The target was beta-hydroxyacyl-ACP dehydratase from Flavobacteriales.

Target sequence: MTTSKKIPAVDLIPQKEPFVFVDHVFDFTDKMFKSTFEVPENHVFVEDGELLKAGFVEVVAQSLAAGLTFFNKDESPKIGFIGEVKGFKINGKAKVKDVLDVAVEVQNEVFNVLIISGKISIQGNLIAEGLLKLVIQDQ

Starting minibinder sequence: EEEEELHLQLPPDDSDEGRREFARDAKRMLRMLEDSENEVYDAFKKHQRKYIKAIEDDEDGDPERVRRLIAKIYEAFVDIYQARDELEQ

Computed backbone of the complex, before any changes:
């Protein structure tokens, strides 16, 4: 049914393959976004069947970007970069074929700078969380 | 005058322009670390310069190799972000 509709993220982020880290976004407000990412076997950030640490960080960043683009009805994905990583902890592994359930919340916004929290779960088990500072560029 | 924070971003794709943009951003980030004059970063900076140089020199090269270099550089900068956060605790 339409109550759990998932939106493909590929046209909502500035990255294309092989640098895509988000499959679908859903359940959004102006401050909260959810997404999913199934870890592909041949992904650039997969080594020895597991997602690299930077992959967890990028999943959060791209999930926010996709959510903002869709929520704001932007015709073009916004360009953003990571300025800071704070308290980011990874307490589990993400293996090939695992589906990451991602929840992102905007905690602060000052001009084009966003402080966001990200939480990543696999089958209901929290495996990573932390804060990112993202800088969004409009032109 | 406003030497601010490190700015980390993956290229939009693995096109030549995307790779060049990533290499430019990575070089700017290394320059910001050099300004800190922190010896603990010397080995790190040497490795990243080598990887960035390999990306810049790999015209019409092996796309898979370039992707791995980008991933290595990106991972290393995430390590720097985490190290800075821990030092600020």
């Amino acid at each position: 049914m339409t109550t759990s509709k998932k939106i493909p993220a590929v046209d909502l982020i500035p990255q294309k393959e092989p640098f895509v880290f988000v499959d679908h976004v859903f359940d959004f407000t102006d401050k909260m976004f959810k997404s999913t990412f199934e870890v592909p076997e041949n992904h650039v950030f997969v080594e020895d069947g597991e997602l690299l640490k930077a992959g967890f960080v990028e999943v959060v960043a791209q999930s926010l970007a996709a959510g903002l683009t869709f929520f704001n009805k932007d015709e073009s994905p916004k360009i953003g970069f990571i300025g800071e990583v704070k308290g980011f902890k990874i307490n589990g592994k993400a293996k090939v074929k695992d589906v990451l359930d991602v929840a992102v919340e905007v905690q602060n916004e000052v001009f084009n700078v966003l402080i966001i929290s990200g939480k990543i779960s696999i089958q209901g088990n929290l495996i990573a969380e932390g804060l990112l500072k993202l800088v969004i560029q409009d032109q | 005058e406003e030497e601010e924070e490190l700015h980390l971003q993956l290229p939009p794709d693995d096109s030549d322009e995307g790779r060049r943009e990533f290499a430019r951003d990575a070089k700017r980030m290394l320059r910001m670390l050099e300004d800190s004059e922190n010896e603990v970063y010397d080995a790190f900076k040497k490795h990243q310069r080598k990887y960035i140089k390999a990306i810049e020199d790999d015209e019409d090269g092996d796309p898979e190799r370039v992707r791995r270099l980008i991933a290595k550089i990106y991972e290393a900068f995430v390590d720097i972000y985490q190290a800075r956060d821990e030092l600020e605790q």

Nothing was tested experimentally, and all structures and effects on binding are model predictions.

## Variant 1

L8Y + E75M reduced predicted binding relative to the starting design, which served as the reference. In the binder's N-terminal loop, Tyr8 kept the backbone hydrogen bond to target Ile82 but lost leucine's side-chain contact with it. In helix 3, Met75 touched target Leu52 and Ala54, giving up glutamate's contact with Lys53 and its hydrogen bond to the Ala54 backbone. Either loss could have contributed.

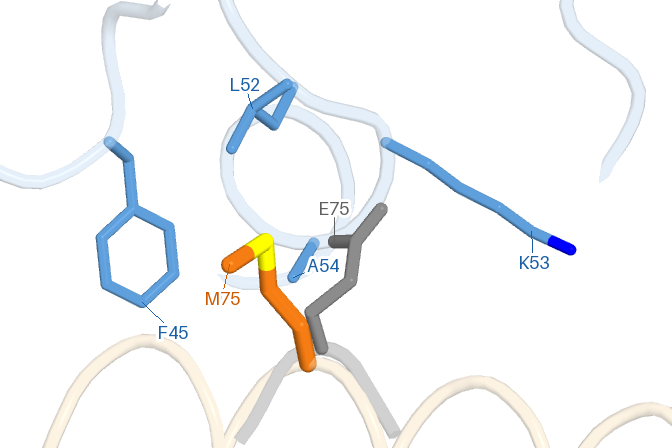
E75M beside target Leu52, Lys53 and Ala54, with the old side chain gray, the new one orange and target residues blue. Only one of the repeated predictions is pictured each time, with dashes for its possible hydrogen bonds; the discussion ignores those that don't recur across predictions.

## Variant 2

D14V + A71I was computed to be strongly unfavorable, and no reliable complex emerged. Binder Asp14, in the loop, had rested against target Pro18 and Phe19, and Ala71, in helix 3, against Val44 and Phe45. A branched isoleucine might have crowded the helix, but the cause remained unresolved.

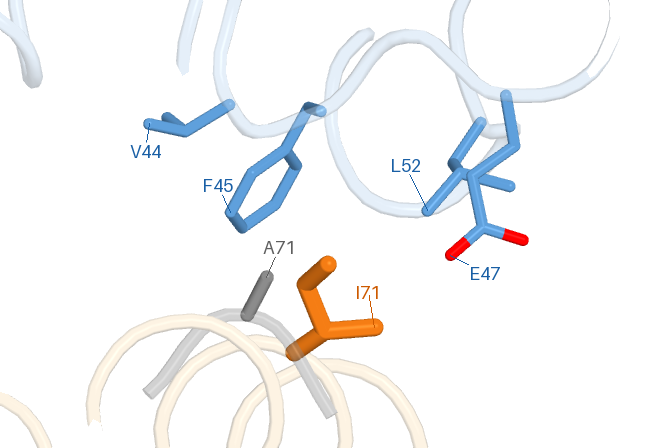
A71I near target Val44, Phe45, Glu47 and Leu52.

## Variant 3

With E5L + R67M + D79Y, predicted binding was essentially unchanged, and the reference was kept. The swaps at binder positions 5 and 79 removed salt bridges to target Lys133 and Lys53, respectively. Met67, in helix 3, stayed against target Pro18 but exchanged Val44 for Phe19. The salt bridges appeared dispensable, unless other changes offset their loss.

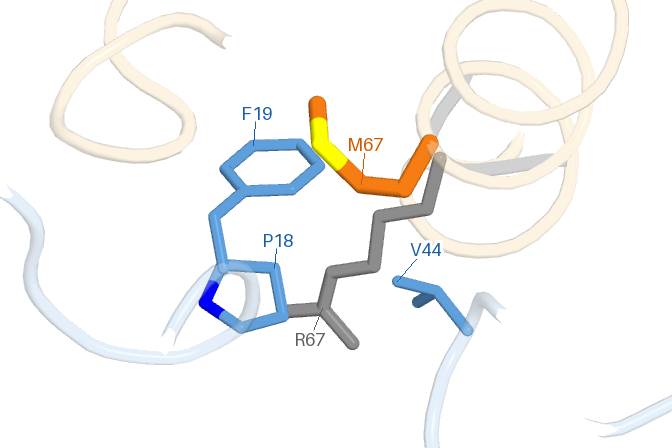
R67M with target Pro18, Phe19 and Val44.

## Variant 4

Predicted affinity decreased with P11F + P12H + R67V. Binder Phe11 still met target Phe19, and Val67 added that residue to its existing contacts. His12, however, leaned on target Gln15 and Ile79 without proline's backbone hydrogen bond to Lys16. Binder Leu10 also lost target Phe19 and Phe21, suggesting that the rigid prolines had helped position the loop.

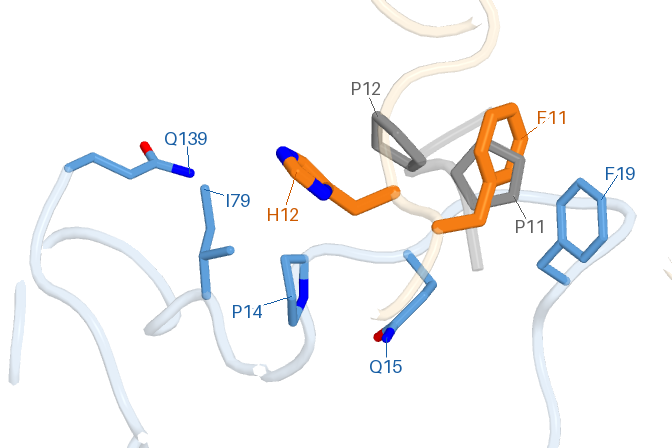
P11F and P12H near target Pro14, Gln15, Phe19 and Ile79.

## Variant 5

R67K made no appreciable difference to predicted binding and was not retained. Lysine touched target Pro18 and Val44 just as arginine had, consistent with a site that used the side chain's hydrocarbon stem more than its particular charged tip.

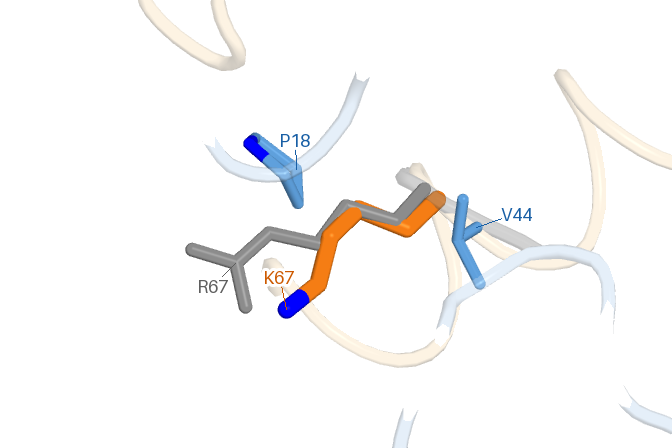
R67K against target Pro18 and Val44.

## Variant 6

P12V + E75H + Q82N was computed to be unfavorable. Binder Val12 preserved the backbone hydrogen bond to target Lys16, whereas His75 lost the bond to Ala54. The shorter Asn82, in helix 3, no longer reached target Lys53, although it contacted Val85 and Phe88 and bonded to the Gly87 and Phe88 backbones. Binder Leu8 and Tyr81 also lost their hydrogen bonds to target Ile82, which may have outweighed the gains.

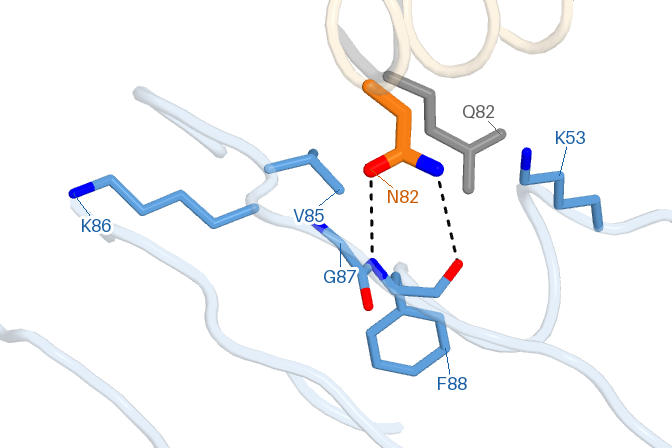
Q82N among target Lys53, Val85, Gly87 and Phe88.

## Variant 7

Q9N + K53E reduced predicted binding. The binder's own residue 53, in helix 2, made no consistent target contact in either form. In the loop, Asn9 still touched target Phe81 but lacked glutamine's hydrogen bond to the Gly80 backbone, and the bond between binder Leu8 and target Ile82 also disappeared. The shorter amide was therefore the likelier cause, though it was not tested alone.

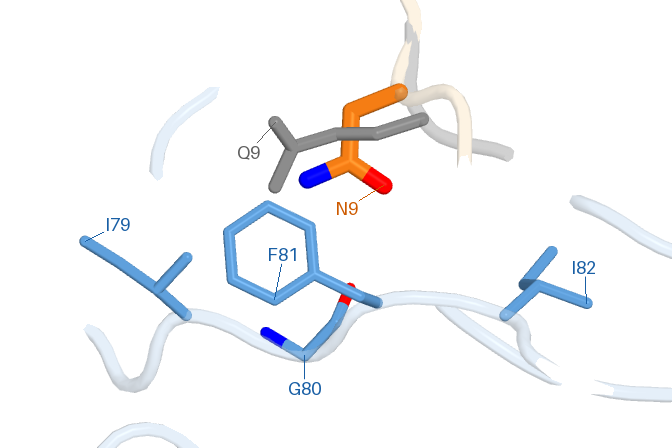
Q9N beside target Ile79, Gly80, Phe81 and Ile82.

## Variant 8

The single swap L10E sharply decreased predicted affinity and left the binder without a dependable placement. Leu10 had reached from the loop into a pocket formed by target Phe19, Phe21, Phe45 and Glu58. Burying a carboxylate among aromatic rings, next to another acid, would be costly, so this leucine probably acted as a hydrophobic anchor.

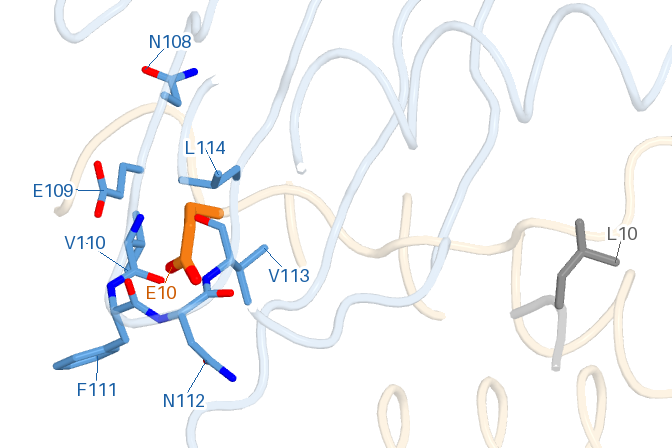
L10E, with the variant superimposed on the earlier design's pose and target Asn108 through Leu114 drawn.

## Variant 9

L8V was computed to be unfavorable. Valine maintained the backbone hydrogen bond to target Ile82 but, like tyrosine earlier, lost the side-chain contact. Binder Gln9 and Glu75 also lost hydrogen bonds to the target backbone. Leucine's shape seemed to suit this strand better than either alternative.

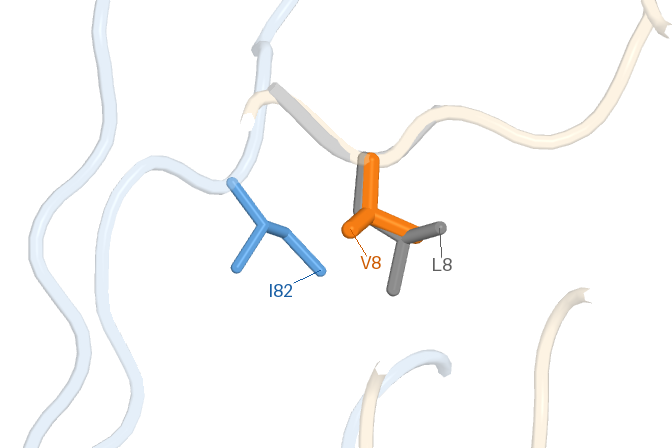
L8V next to target Ile82.

## Variant 10

Predicted binding was greatly reduced by L6D + E75H, for which the model found no convincing arrangement. Binder Leu6 had only grazed target Ile82 and Gly83, while Glu75 had engaged Lys53 and Ala54. Because His75 had allowed a complex in variant 6, suspicion fell on the new charge beside a nonpolar strand segment, without settling the matter.

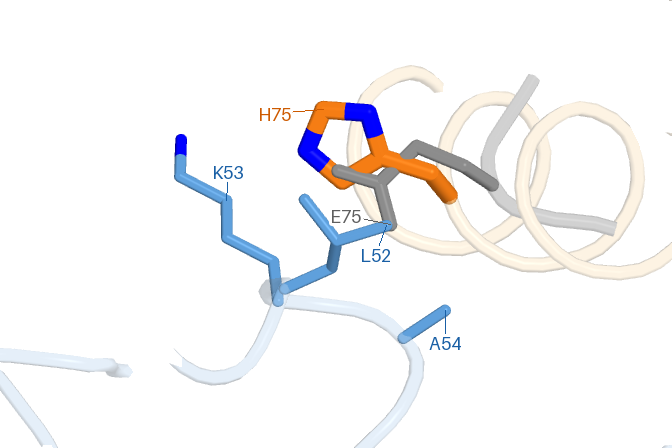
E75H near target Leu52, Lys53 and Ala54.

## Variant 11

For Q82E, predicted affinity decreased. Glutamate kept the hydrogen bond to the backbone of target Phe88 and touched Val85, but lost glutamine's interactions with Lys53. No salt bridge to that lysine formed, and the charge was probably poorly accommodated beside the nonpolar residues.

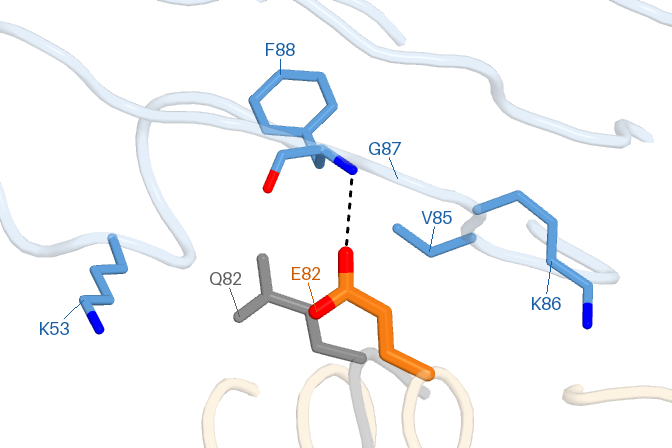
Q82E with target Lys53, Val85, Gly87 and Phe88.

## Variant 12

Q82M improved predicted binding and became the reference. Methionine gave up glutamine's hydrogen bonds and instead lay against target Lys53, Val85 and Phe88. Taken with the asparagine and glutamate results, this suggested that the site preferred a long, flexible, nonpolar side chain to a hydrogen-bonding group.

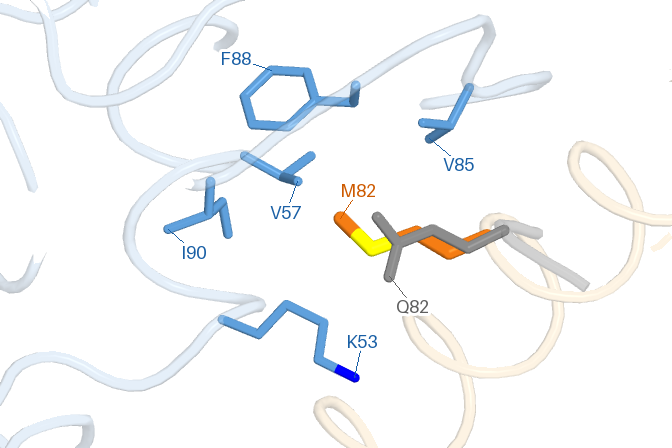
Q82M among target Lys53, Val57, Val85, Phe88 and Ile90.

## Variant 13

E4P + D25V was computed to be favorable, and both swaps were carried forward. Neither binder position, in the N-terminal loop and helix 1 respectively, touched the target consistently before or after. The contacts did not explain the gain.

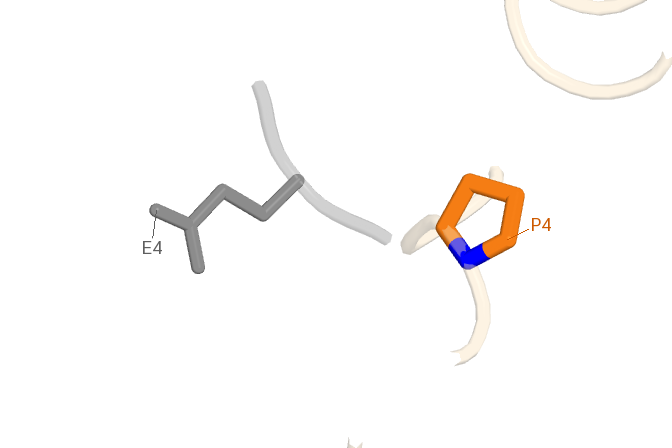
E4P, with the old binder superimposed on the new pose and no target residue close enough to draw.

## Variant 14

P11K + M82Q + Q89P caused a large decrease in predicted affinity, with no credible complex. It removed binder Pro11 from target Phe19 and Met82 from Lys53, Val85 and Phe88, while terminal residue 89 had made no lasting contact. Gln82 had supported a complex earlier, so its return alone seemed an insufficient explanation, and lysine may also have disturbed the loop.

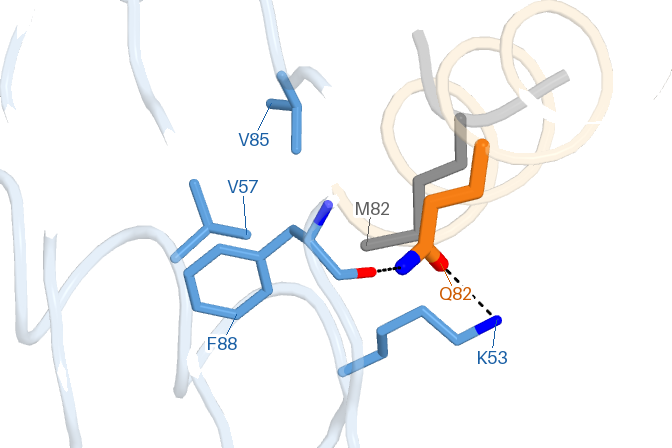
M82Q near target Lys53, Val57, Val85 and Phe88.

## Variant 15

Predicted binding was reduced with E5D + L6I + Y74F. Binder Asp5 lost glutamate's faint contact with target Phe81 and Val135, and Ile6, like leucine, only brushed the strand. In helix 3, Phe74 remained against target Phe45 and Ala54 and still touched Glu58, but lacked the hydroxyl that had bonded to it. Binder Gln9 also lost its bond to target Gly80. No swap could be singled out.

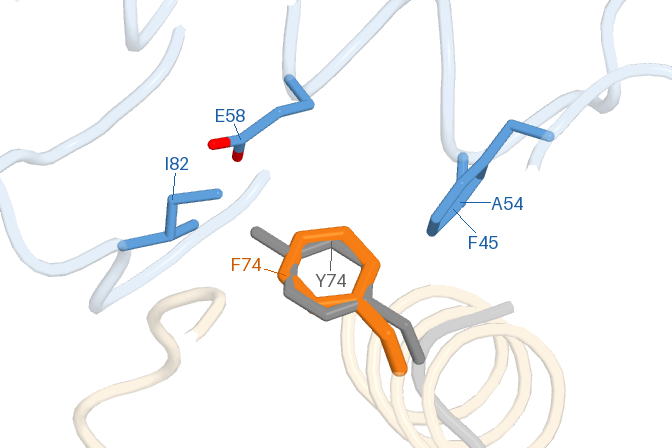
Y74F with target Phe45, Ala54, Glu58 and Ile82.

## Variant 16

L8F + E75D was computed to be unfavorable. Binder Phe8 retained the backbone hydrogen bond to target Ile82. Asp75 kept the bonds to the target's Lys53 and Ala54 backbones, while its side-chain contact shifted from Lys53 to Leu52. These small differences offered no clear explanation.

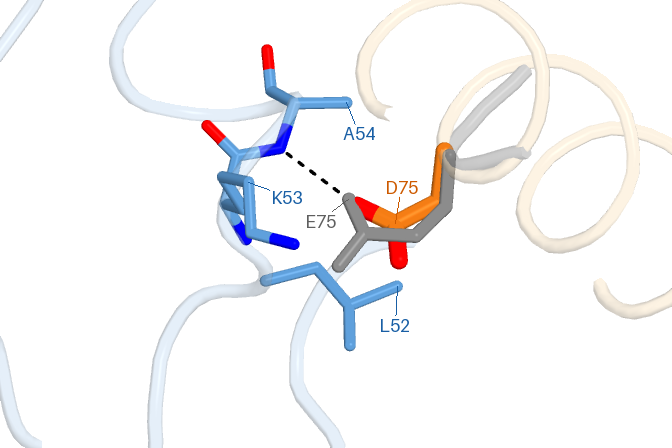
E75D beside target Leu52, Lys53 and Ala54.

## Variant 17

Predicted affinity increased with D14P + A71R + Y81L, which became the reference. Binder Pro14 contacted target Phe19 as well as Pro18. Arg71 kept alanine's contacts with target Val44 and Phe45, reached Leu52, bonded to the Val44 backbone and formed a salt bridge with Glu47. Further along helix 3, Leu81 stayed against target Gly83, Glu84 and Val85 but lost tyrosine's interactions with Ile82. Arginine's long stem and charged tip offered a plausible explanation, although its contribution was not isolated.

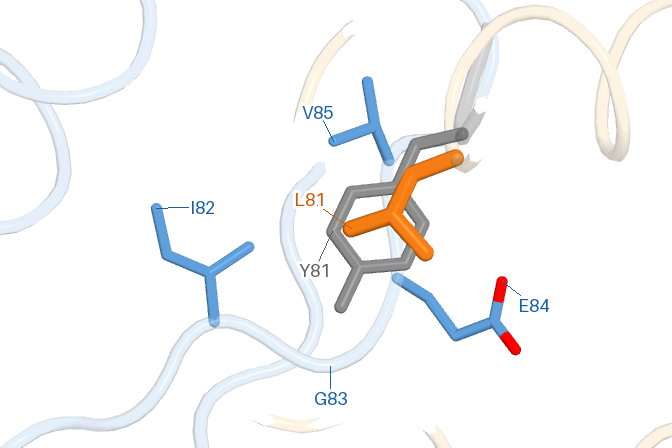
Y81L along target Ile82, Gly83, Glu84 and Val85.

## Variant 18

L6I + Y74F improved predicted binding, and the pair was adopted. Binder Ile6 again only skimmed the target. Phe74 gave up the hydrogen bond to target Glu58 but added Ala54 and Ile82 to its contacts with Phe45 and Glu58. Both swaps had appeared in variant 15, so the opposite outcome could have reflected the absence of E5D or the newer background, in which residue 81 no longer touched target Ile82.

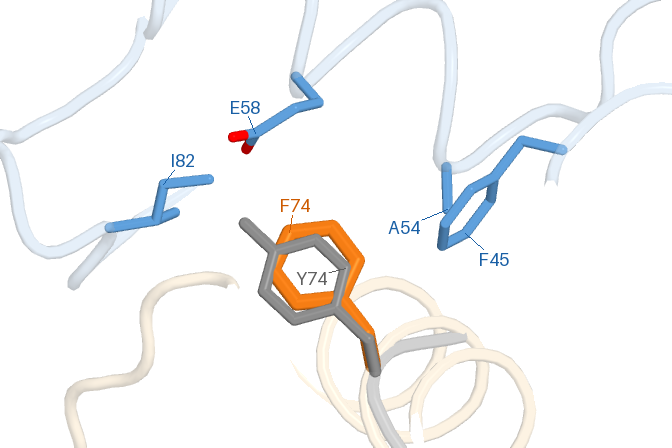
Y74F amid target Phe45, Ala54, Glu58 and Ile82.

## Variant 19

F77W + L81W was computed to be markedly unfavorable. Binder Trp77 lost phenylalanine's contact with target Ile82, and Trp81 touched Ile82 and Val85 but left Gly83 and Glu84. Binder Val78 and Asp85 also lost contact with target Val57 and Val85, respectively. The bulky indoles, a helical turn apart, may have hindered a close fit against the strand.

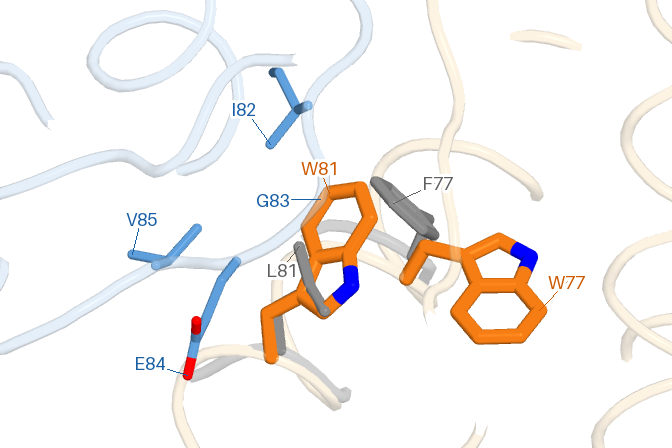
F77W and L81W beside target Ile82, Gly83, Glu84 and Val85.

## The final design

Variant 18 was the best design overall, with a confidently modelled interface and predicted binding greatly improved over the start. It carried E4P + L6I + D14P + D25V + A71R + Y74F + Y81L + Q82M.

Final sequence: EEEPEIHLQLPPDPSDEGRREFARVAKRMLRMLEDSENEVYDAFKKHQRKYIKAIEDDEDGDPERVRRLIRKIFEAFVDILMARDELEQ

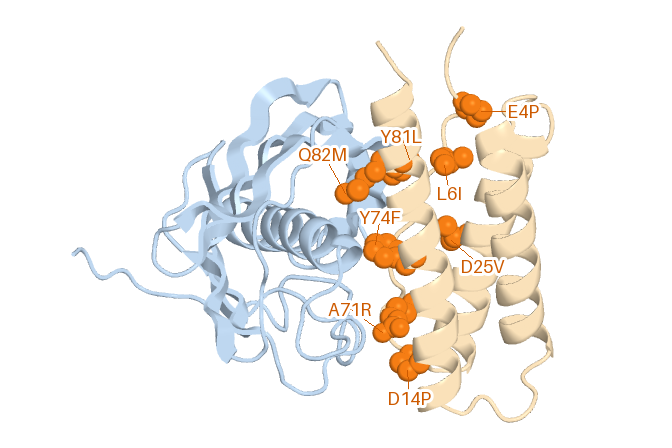
The final complex, with the target pale blue, the binder pale orange and side chains that differ from the start as orange spheres.

The predictions favored an interface shared between the binder's N-terminal loop and helix 3. In the loop, they favored Leu10 in the target's Phe19, Phe21 and Phe45 pocket, Leu8 backbone-bonded to Ile82, and prolines at 11, 12 and 14 along the target's Lys16 to Phe19 segment. On the helix, the clearest preference was for flexible, nonpolar Met82 against target Val85 and Phe88. Arg71 reaching target Glu47, Phe74 beside Phe45, and Leu81 along the strand were supported only in combination, while binder position 67 tolerated lysine in place of arginine.

The predictions argued against an acid at binder position 10 or 82 and against valine at 8. Less certainly, they discouraged replacing Pro11 or Glu75, shortening Gln9, putting an acid at position 6, or placing tryptophans at both 77 and 81.